# Nanobody side chains at the surface of a hemerythrin-like protein

The target is a hemerythrin-like domain-containing protein from unclassified Candidatus Melainabacteria.

Target sequence: MTMKLKDELITGVEEIDKQHAELFEKFDRLLLACNNRMEIEEIRNIINYLEKYISIHFISEEKLMEKYDYPDKKSHIMEHRFFDENFISIKKVFKEQGGSIEFVRQIKQLLVNWFVQHIESVDKAFAEFIKSKIQ

Starting nanobody, numbered sequentially along the chain: QVQLVESGGGLVQAGDSLRLSCAASGLTDLILGEGWFRQAPGREREFVASIGRITGKRYGTDSVKGRFAISRDNAKNTMYLQMNSLKPEDTAVYYCAARLFGQPPRQGPYWGQGTQVTVSS

Predicted starting complex, target first:
Amino acid sequence: MTMKLKDELITGVEEIDKQHAELFEKFDRLLLACNNRMEIEEIRNIINYLEKYISIHFISEEKLMEKYDYPDKKSHIMEHRFFDENFISIKKVFKEQGGSIEFVRQIKQLLVNWFVQHIESVDKAFAEFIKSKIQ
Amino acid sequence: QVQLVESGGGLVQAGDSLRLSCAASGLTDLILGEGWFRQAPGREREFVASIGRITGKRYGTDSVKGRFAISRDNAKNTMYLQMNSLKPEDTAVYYCAARLFGQPPRQGPYWGQGTQVTVSS
Repeated sequence: MTMKLKDELITGVEEIDKQHAELFEKFDRLLLACNNRMEIEEIRNIINYLEKYISIHFISEEKLMEKYDYPDKKSHIMEHRFFDENFISIKKVFKEQGGSIEFVRQIKQLLVNWFVQHIESVDKAFAEFIKSKIQ
Repeated sequence: QVQLVESGGGLVQAGDSLRLSCAASGLTDLILGEGWFRQAPGREREFVASIGRITGKRYGTDSVKGRFAISRDNAKNTMYLQMNSLKPEDTAVYYCAARLFGQPPRQGPYWGQGTQVTVSS
């Protein structure tokens, strides 16, 4: 999965698009580390860094929603909080199984696909709202 | 696959308290997100409060901040909404909601049937 794999995910808001691209790059690094069978501690460090980056990204989006008084910010924040619960569940899989095939499958299905759908359904709506306010 | 049943609604006076309950059954081990919504006549259903199953973190809408408290009894698979200092504006049908592990953003939660709360002045 690369930054250019899904042009359909571009929102048109530069800050958001940059963070999305970096997020997917970090997903690719995690999946590659698992496929290359890196030491479990190194994979754990990548997971922890990814978790921190996701949190910073959510905070950045939430600040923008507040700045522009986005009407649907509550719904958007709820999706971010629900993601946090899912991420913790996936970390438990890693604790028990390491970078196993099951962990890789869950990263792809429950994190990567989640973010694709989140961008398509929620982030693009917010980006359209921001663009209407700047014009 | 998940069934939610609300109880505890009723008619009360402004300033009173009520505690709503939401009993969950079915695939309850998969529940990661739980919350309360409400719908007043002629209005869209609105978020009230939520609690994360794993983190225990709580989030609530501004209009009920400091007055409503969400909690959970894991042994009973029951979520509660303690509503204090009730106002006529809190009059609504209250719904509990649950989301399961891996549920995508576009898929709605499972809903209960609702319980009526009426606050007279």

All structures and binding effects described here are predicted by computation, and none has been measured in the laboratory.

## CDR3 and CDR1 against the target helices

The first trial makes the CDR3 substitution P105->S, and the variant is predicted to bind more weakly than its parent, the starting design. The proline rests against target W114, Q117 and H118, whereas the serine variant cannot be placed reliably. Proline probably supplies both a nonpolar surface and a constraint on the loop.

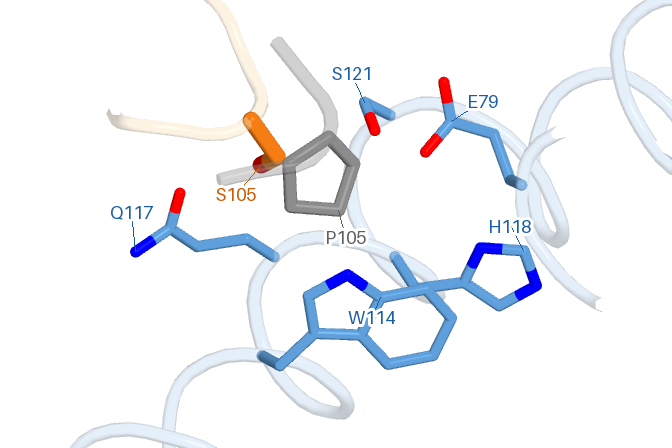
P105->S, overlaid on the parent's pose near target W114, Q117 and H118, with the old side chain gray, the new one orange and target residues blue. Only one of the repeated predictions is pictured each time, with dashes for its possible hydrogen bonds; the text follows the consensus of the predictions, so the two can differ.

With G33->A in CDR1 and G102->Q in CDR3, the binder is predicted to bind more tightly. Glycine 33 only grazes target F82, but the alanine's methyl group sits against it. Glutamine 102 keeps the glycine's backbone hydrogen bond to target N86, adds one to the backbone of target Q106 and contacts target Q109. Binder I54 also gains contact with target E85. Either substitution could account for the gain, and both enter the new parent.

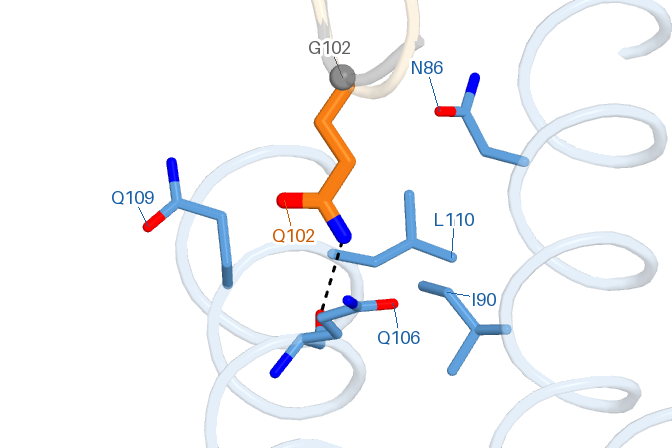
G102->Q beside target N86, Q106 and Q109.

Q102->F, at the same CDR3 position, is predicted to bind far more weakly, and the parent is retained. No dependable pose emerges. Phenylalanine cannot make the glutamine's side-chain hydrogen bond to the backbone of target Q106, and its rigid ring may fit poorly here.

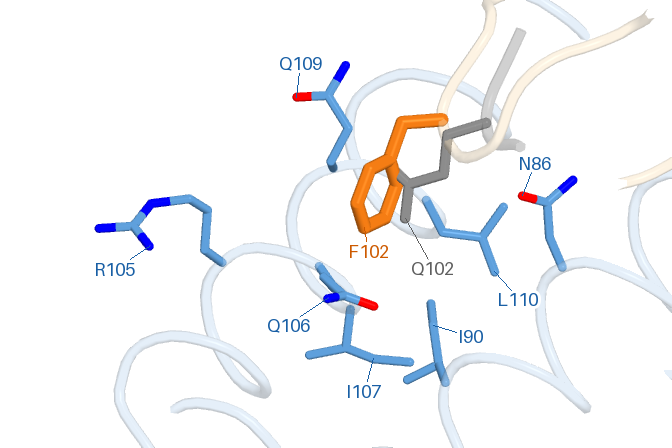
Q102->F among target N86, Q106, Q109 and L110.

## Around target E85 and S121

The next trial pairs I54->V in CDR2 with R106->Q in CDR3, and tighter binding is predicted. Valine preserves the backbone hydrogen bond to target E85 and the contacts with target I88 and S89, though it no longer packs against E85. Binder residue 106 trades a salt bridge with target E120 for contact with target S121, while binder Q103 gains a backbone hydrogen bond to target W114. That bond may reflect a better-seated CDR3, but neither substitution can be credited alone. Both are carried forward.

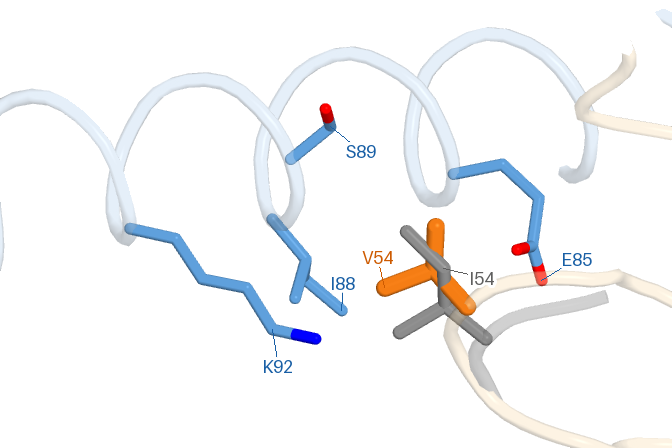
I54->V next to target E85, I88 and S89.

Much weaker binding is predicted for G52->L in CDR2, so the glycine stays. It lies at the edge of contact with target E85, and the leucine variant has no well-defined placement. Binder residues 53 to 55 all hydrogen-bond to E85 through their backbone, and a bulky neighbor plausibly disrupts that close approach.

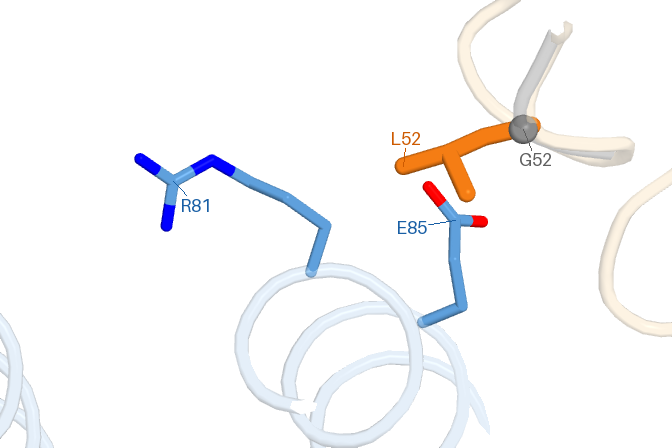
L52 from G52->L, overlaid on the parent's pose near target R81 and E85.

L32->I in CDR1 is predicted to bind more tightly and becomes the parent. Leucine contacts target E85 and N86; isoleucine keeps both and also reaches target F82, while binder F101 regains contact with target N86. Since the two side chains are isomers, the benefit probably comes from shape, with the repositioned branch covering more of the aromatic ring.

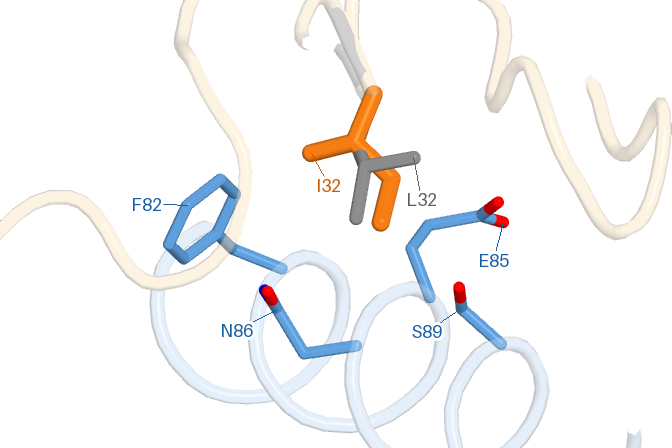
L32->I facing target F82, E85 and N86.

## The R81 patch and the CDR3 loop

A variant combining Y59->D in CDR2 with P104->I in CDR3 is predicted to bind more weakly and is set aside. In the parent, the tyrosine lies along target R81 and hydrogen-bonds to it, whereas the short aspartate only brushes target M78 and R81. Isoleucine contacts target Q117, which the proline scarcely reaches, and binder Q106 gains a hydrogen bond there. However, binder Q102 loses its hydrogen bond and packing with target L110, and binder Q103 its bond to target W114. These losses may outweigh the additions.

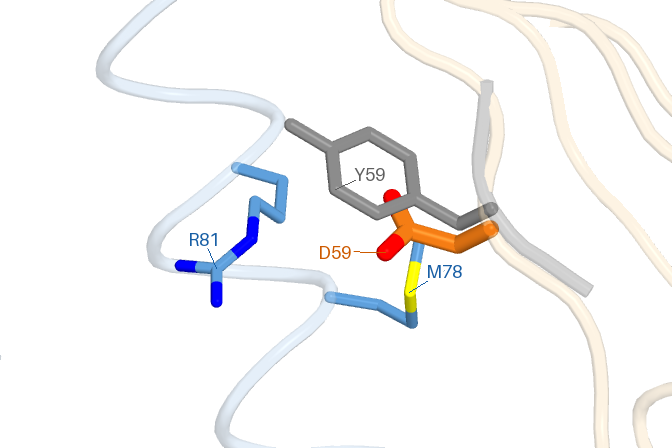
Y59->D near target M78 and R81.

For F101->N in CDR3, the prediction is far weaker binding, and the parent stands. The phenylalanine ring lies against target N86, S89, I90 and Q106; with asparagine, the binder's position becomes uncertain. A small amide presumably cannot cover this surface, particularly the nonpolar I90.

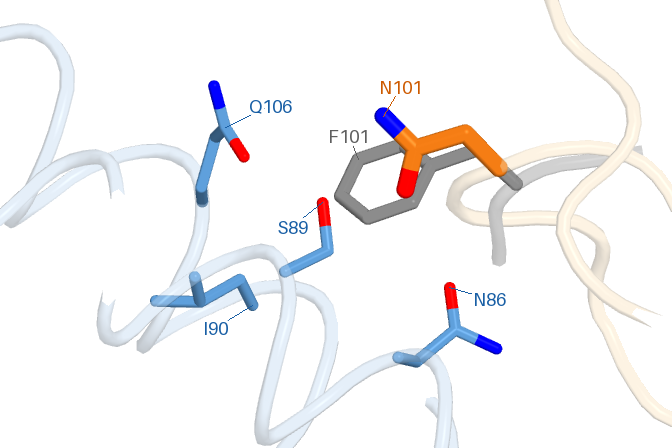
F101->N beside target N86, S89, I90 and Q106.

Together, the CDR2 substitutions R53->N and Y59->E are predicted to bind much more weakly, and neither is kept. Residue 53 retains its backbone hydrogen bond to target E85. Glutamate still touches target R81 but lacks the tyrosine's hydrogen bond and forms no salt bridge. Hydrogen bonds from binder T61 to target K74 and from binder Q103 to target W114 also disappear. The shift toward negative charge near target E85 may contribute, although the two effects cannot be separated.

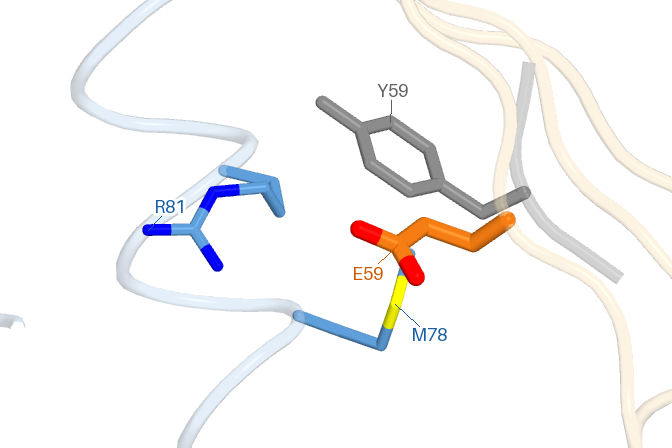
Y59->E alongside target M78 and R81.

P105->T with Q106->T, both in CDR3, gives a binder predicted to bind more weakly, leaving the parent in place. Threonine 105 contacts and hydrogen-bonds to target E79, abandoning the proline's site at target W114, Q117 and H118. Binder residue 106, already marginal at target Q117 and S121, makes no stable contact, and binder Q103 loses its bond to target W114. As with serine at 105, removing the proline may unsettle the loop.

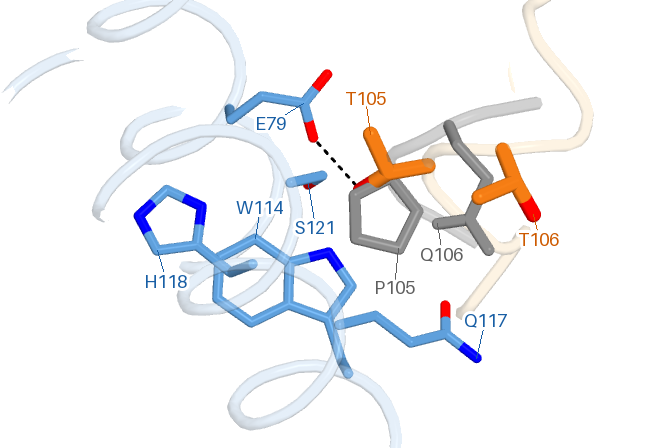
P105->T and Q106->T near target E79, W114, Q117, H118 and S121.

Weaker binding is predicted when F101->Y accompanies P104->S in CDR3, and the pair is dropped. Tyrosine keeps the ring contacts with target N86, S89 and I90 and replaces packing against target Q106 with a hydrogen bond. Serine hydrogen-bonds to target Q117, where the proline makes little contact, but binder Q103 loses its bond to target W114. The new polar contacts may not repay the cost of shedding water or loosening the loop.

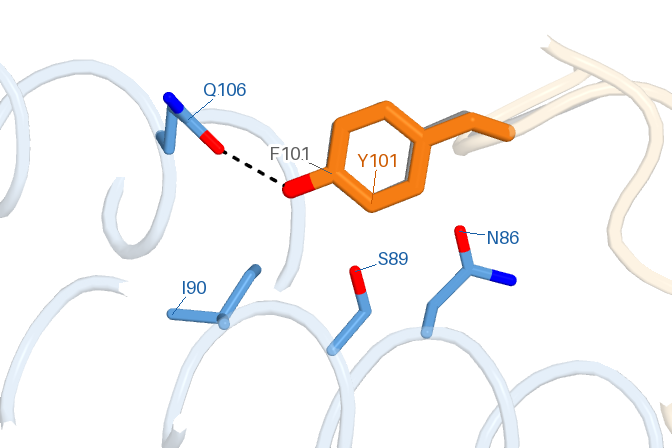
F101->Y against target N86, S89, I90 and Q106.

## The target surface from M78 to Q117

The CDR3 substitution R99->N is predicted to bind far more weakly than the parent and is discarded. Arginine forms a salt bridge with target E79 and lies against target F82, while the asparagine variant yields no trustworthy pose. Being short and neutral, asparagine probably fills neither role.

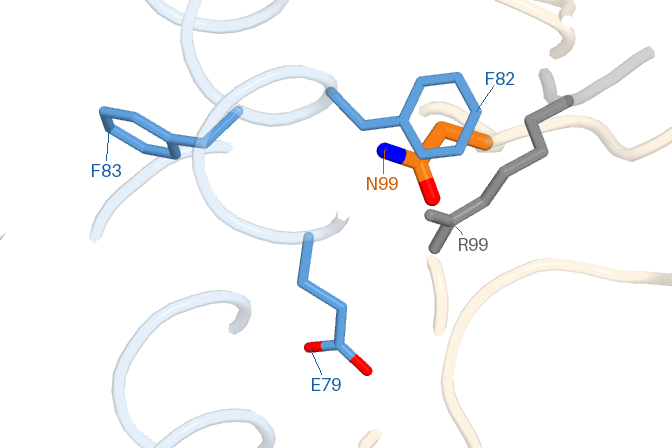
R99->N near target E79, F82 and F83.

Introducing Q102->Y and P104->M into CDR3 leads to much weaker predicted binding, so the parent is unchanged. Tyrosine keeps the backbone bond to target N86, hydrogen-bonds to target Q106 and contacts target N86, I90, Q106, Q109 and L110, but lacks the glutamine's bonds to the backbone of target Q106 and L110. Methionine extends beyond the proline's reach to target N113, W114 and Q117. The added contacts do not explain the outcome. Binder F101 loses target I90, however, suggesting that the new ring competes with its neighbor.

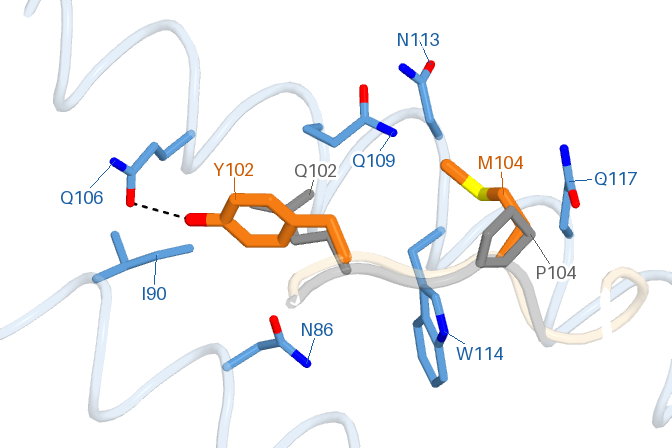
Q102->Y and P104->M among target N86, I90, Q106, N113, W114 and Q117.

Y59->F in CDR2 is predicted to bind about as tightly as the parent, which keeps its tyrosine. The hydrogen bond to target R81 goes with the hydroxyl, but the ring stays against R81 and also meets target M78. Considered alongside the acidic variants, this suggests that the ring matters more than the hydroxyl.

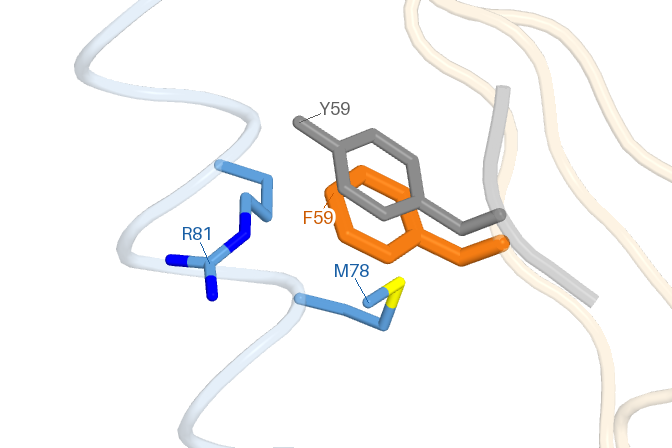
Y59->F beside target M78 and R81.

With F101->K in CDR3, the binder is predicted to bind far more weakly, and phenylalanine is retained. Lysine only skims target N86 and S89 and gives up the ring's contacts with target I90 and Q106. Binder I32 also loses target N86, and binder Q103 its bond to target W114. A flexible, charged chain appears to be a poor replacement for a broad nonpolar face.

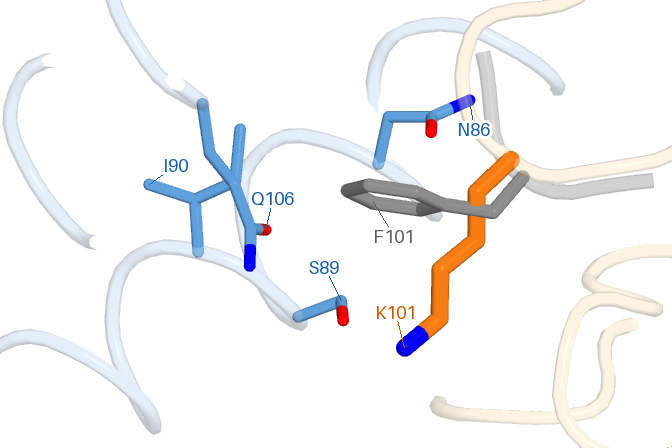
F101->K near target N86, S89, I90 and Q106.

I32->M in CDR1 combined with Q102->G in CDR3 is predicted to bind much more weakly and is not adopted. Methionine keeps target E85 and N86 but exchanges target F82 for S89. Glycine retains only the backbone bond to target N86, losing the glutamine's contacts with target Q106, Q109 and L110. Binder P104 gains contact with target Q117, but binder V54 and F101 both lose target S89, and binder T61 its bond to target K74. Both substitutions remove contacts acquired in earlier trials, so either may be responsible.

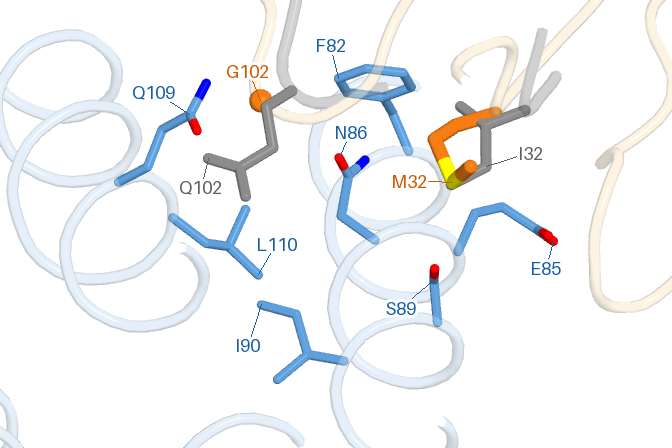
Q102->G and I32->M around target F82, E85, N86, S89, Q109 and L110.

## What the target asks of a binder

The best design carries L32->I, G33->A, I54->V, G102->Q and R106->Q. It is predicted to bind far more tightly than the starting nanobody, with moderate confidence in the modelled interface.

Final sequence: QVQLVESGGGLVQAGDSLRLSCAASGLTDLIIAEGWFRQAPGREREFVASIGRVTGKRYGTDSVKGRFAISRDNAKNTMYLQMNSLKPEDTAVYYCAARLFQQPPQQGPYWGQGTQVTVSS

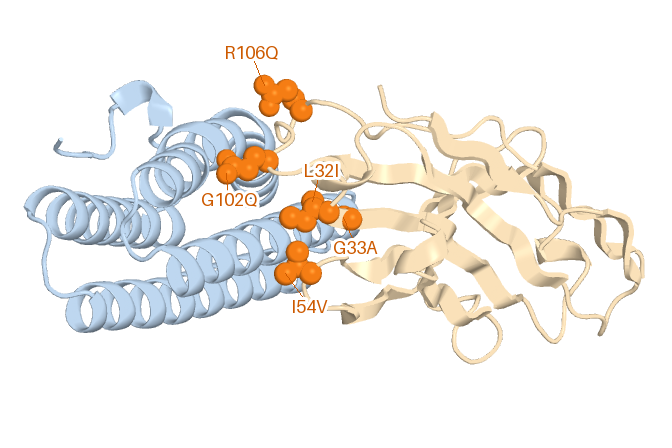
The final complex, with the target pale blue, the binder pale orange and side chains that differ from the start shown as orange spheres.

The predictions favor a binder that surrounds target F82, E85 and N86. Compact nonpolar side chains at binder positions 32 and 33 cover F82, and an arginine at 99 lies against it while pairing with target E79. Binder residues 53 to 55 hold target E85 through backbone hydrogen bonds, with valine at 54 meeting target I88 and S89 and glycine at 52 apparently leaving room. An aromatic residue at 59, either tyrosine or phenylalanine, suits target R81.

Further along CDR3, the favored residues are phenylalanine at 101 against target I90, glutamine at 102 to bond with the backbone of target Q106 and L110, and proline at 105 against target W114, Q117 and H118. The backbone bond from binder Q103 to target W114 is absent in several variants predicted to bind more weakly and seems worth preserving.

The predictions argue against bulk at binder position 52, a short neutral residue at 99, nonaromatic polar or charged residues at 101, rings at 102 and small polar residues at 105. Acids at 59 and replacements of proline 104 also look unpromising, although they appear only in paired substitutions.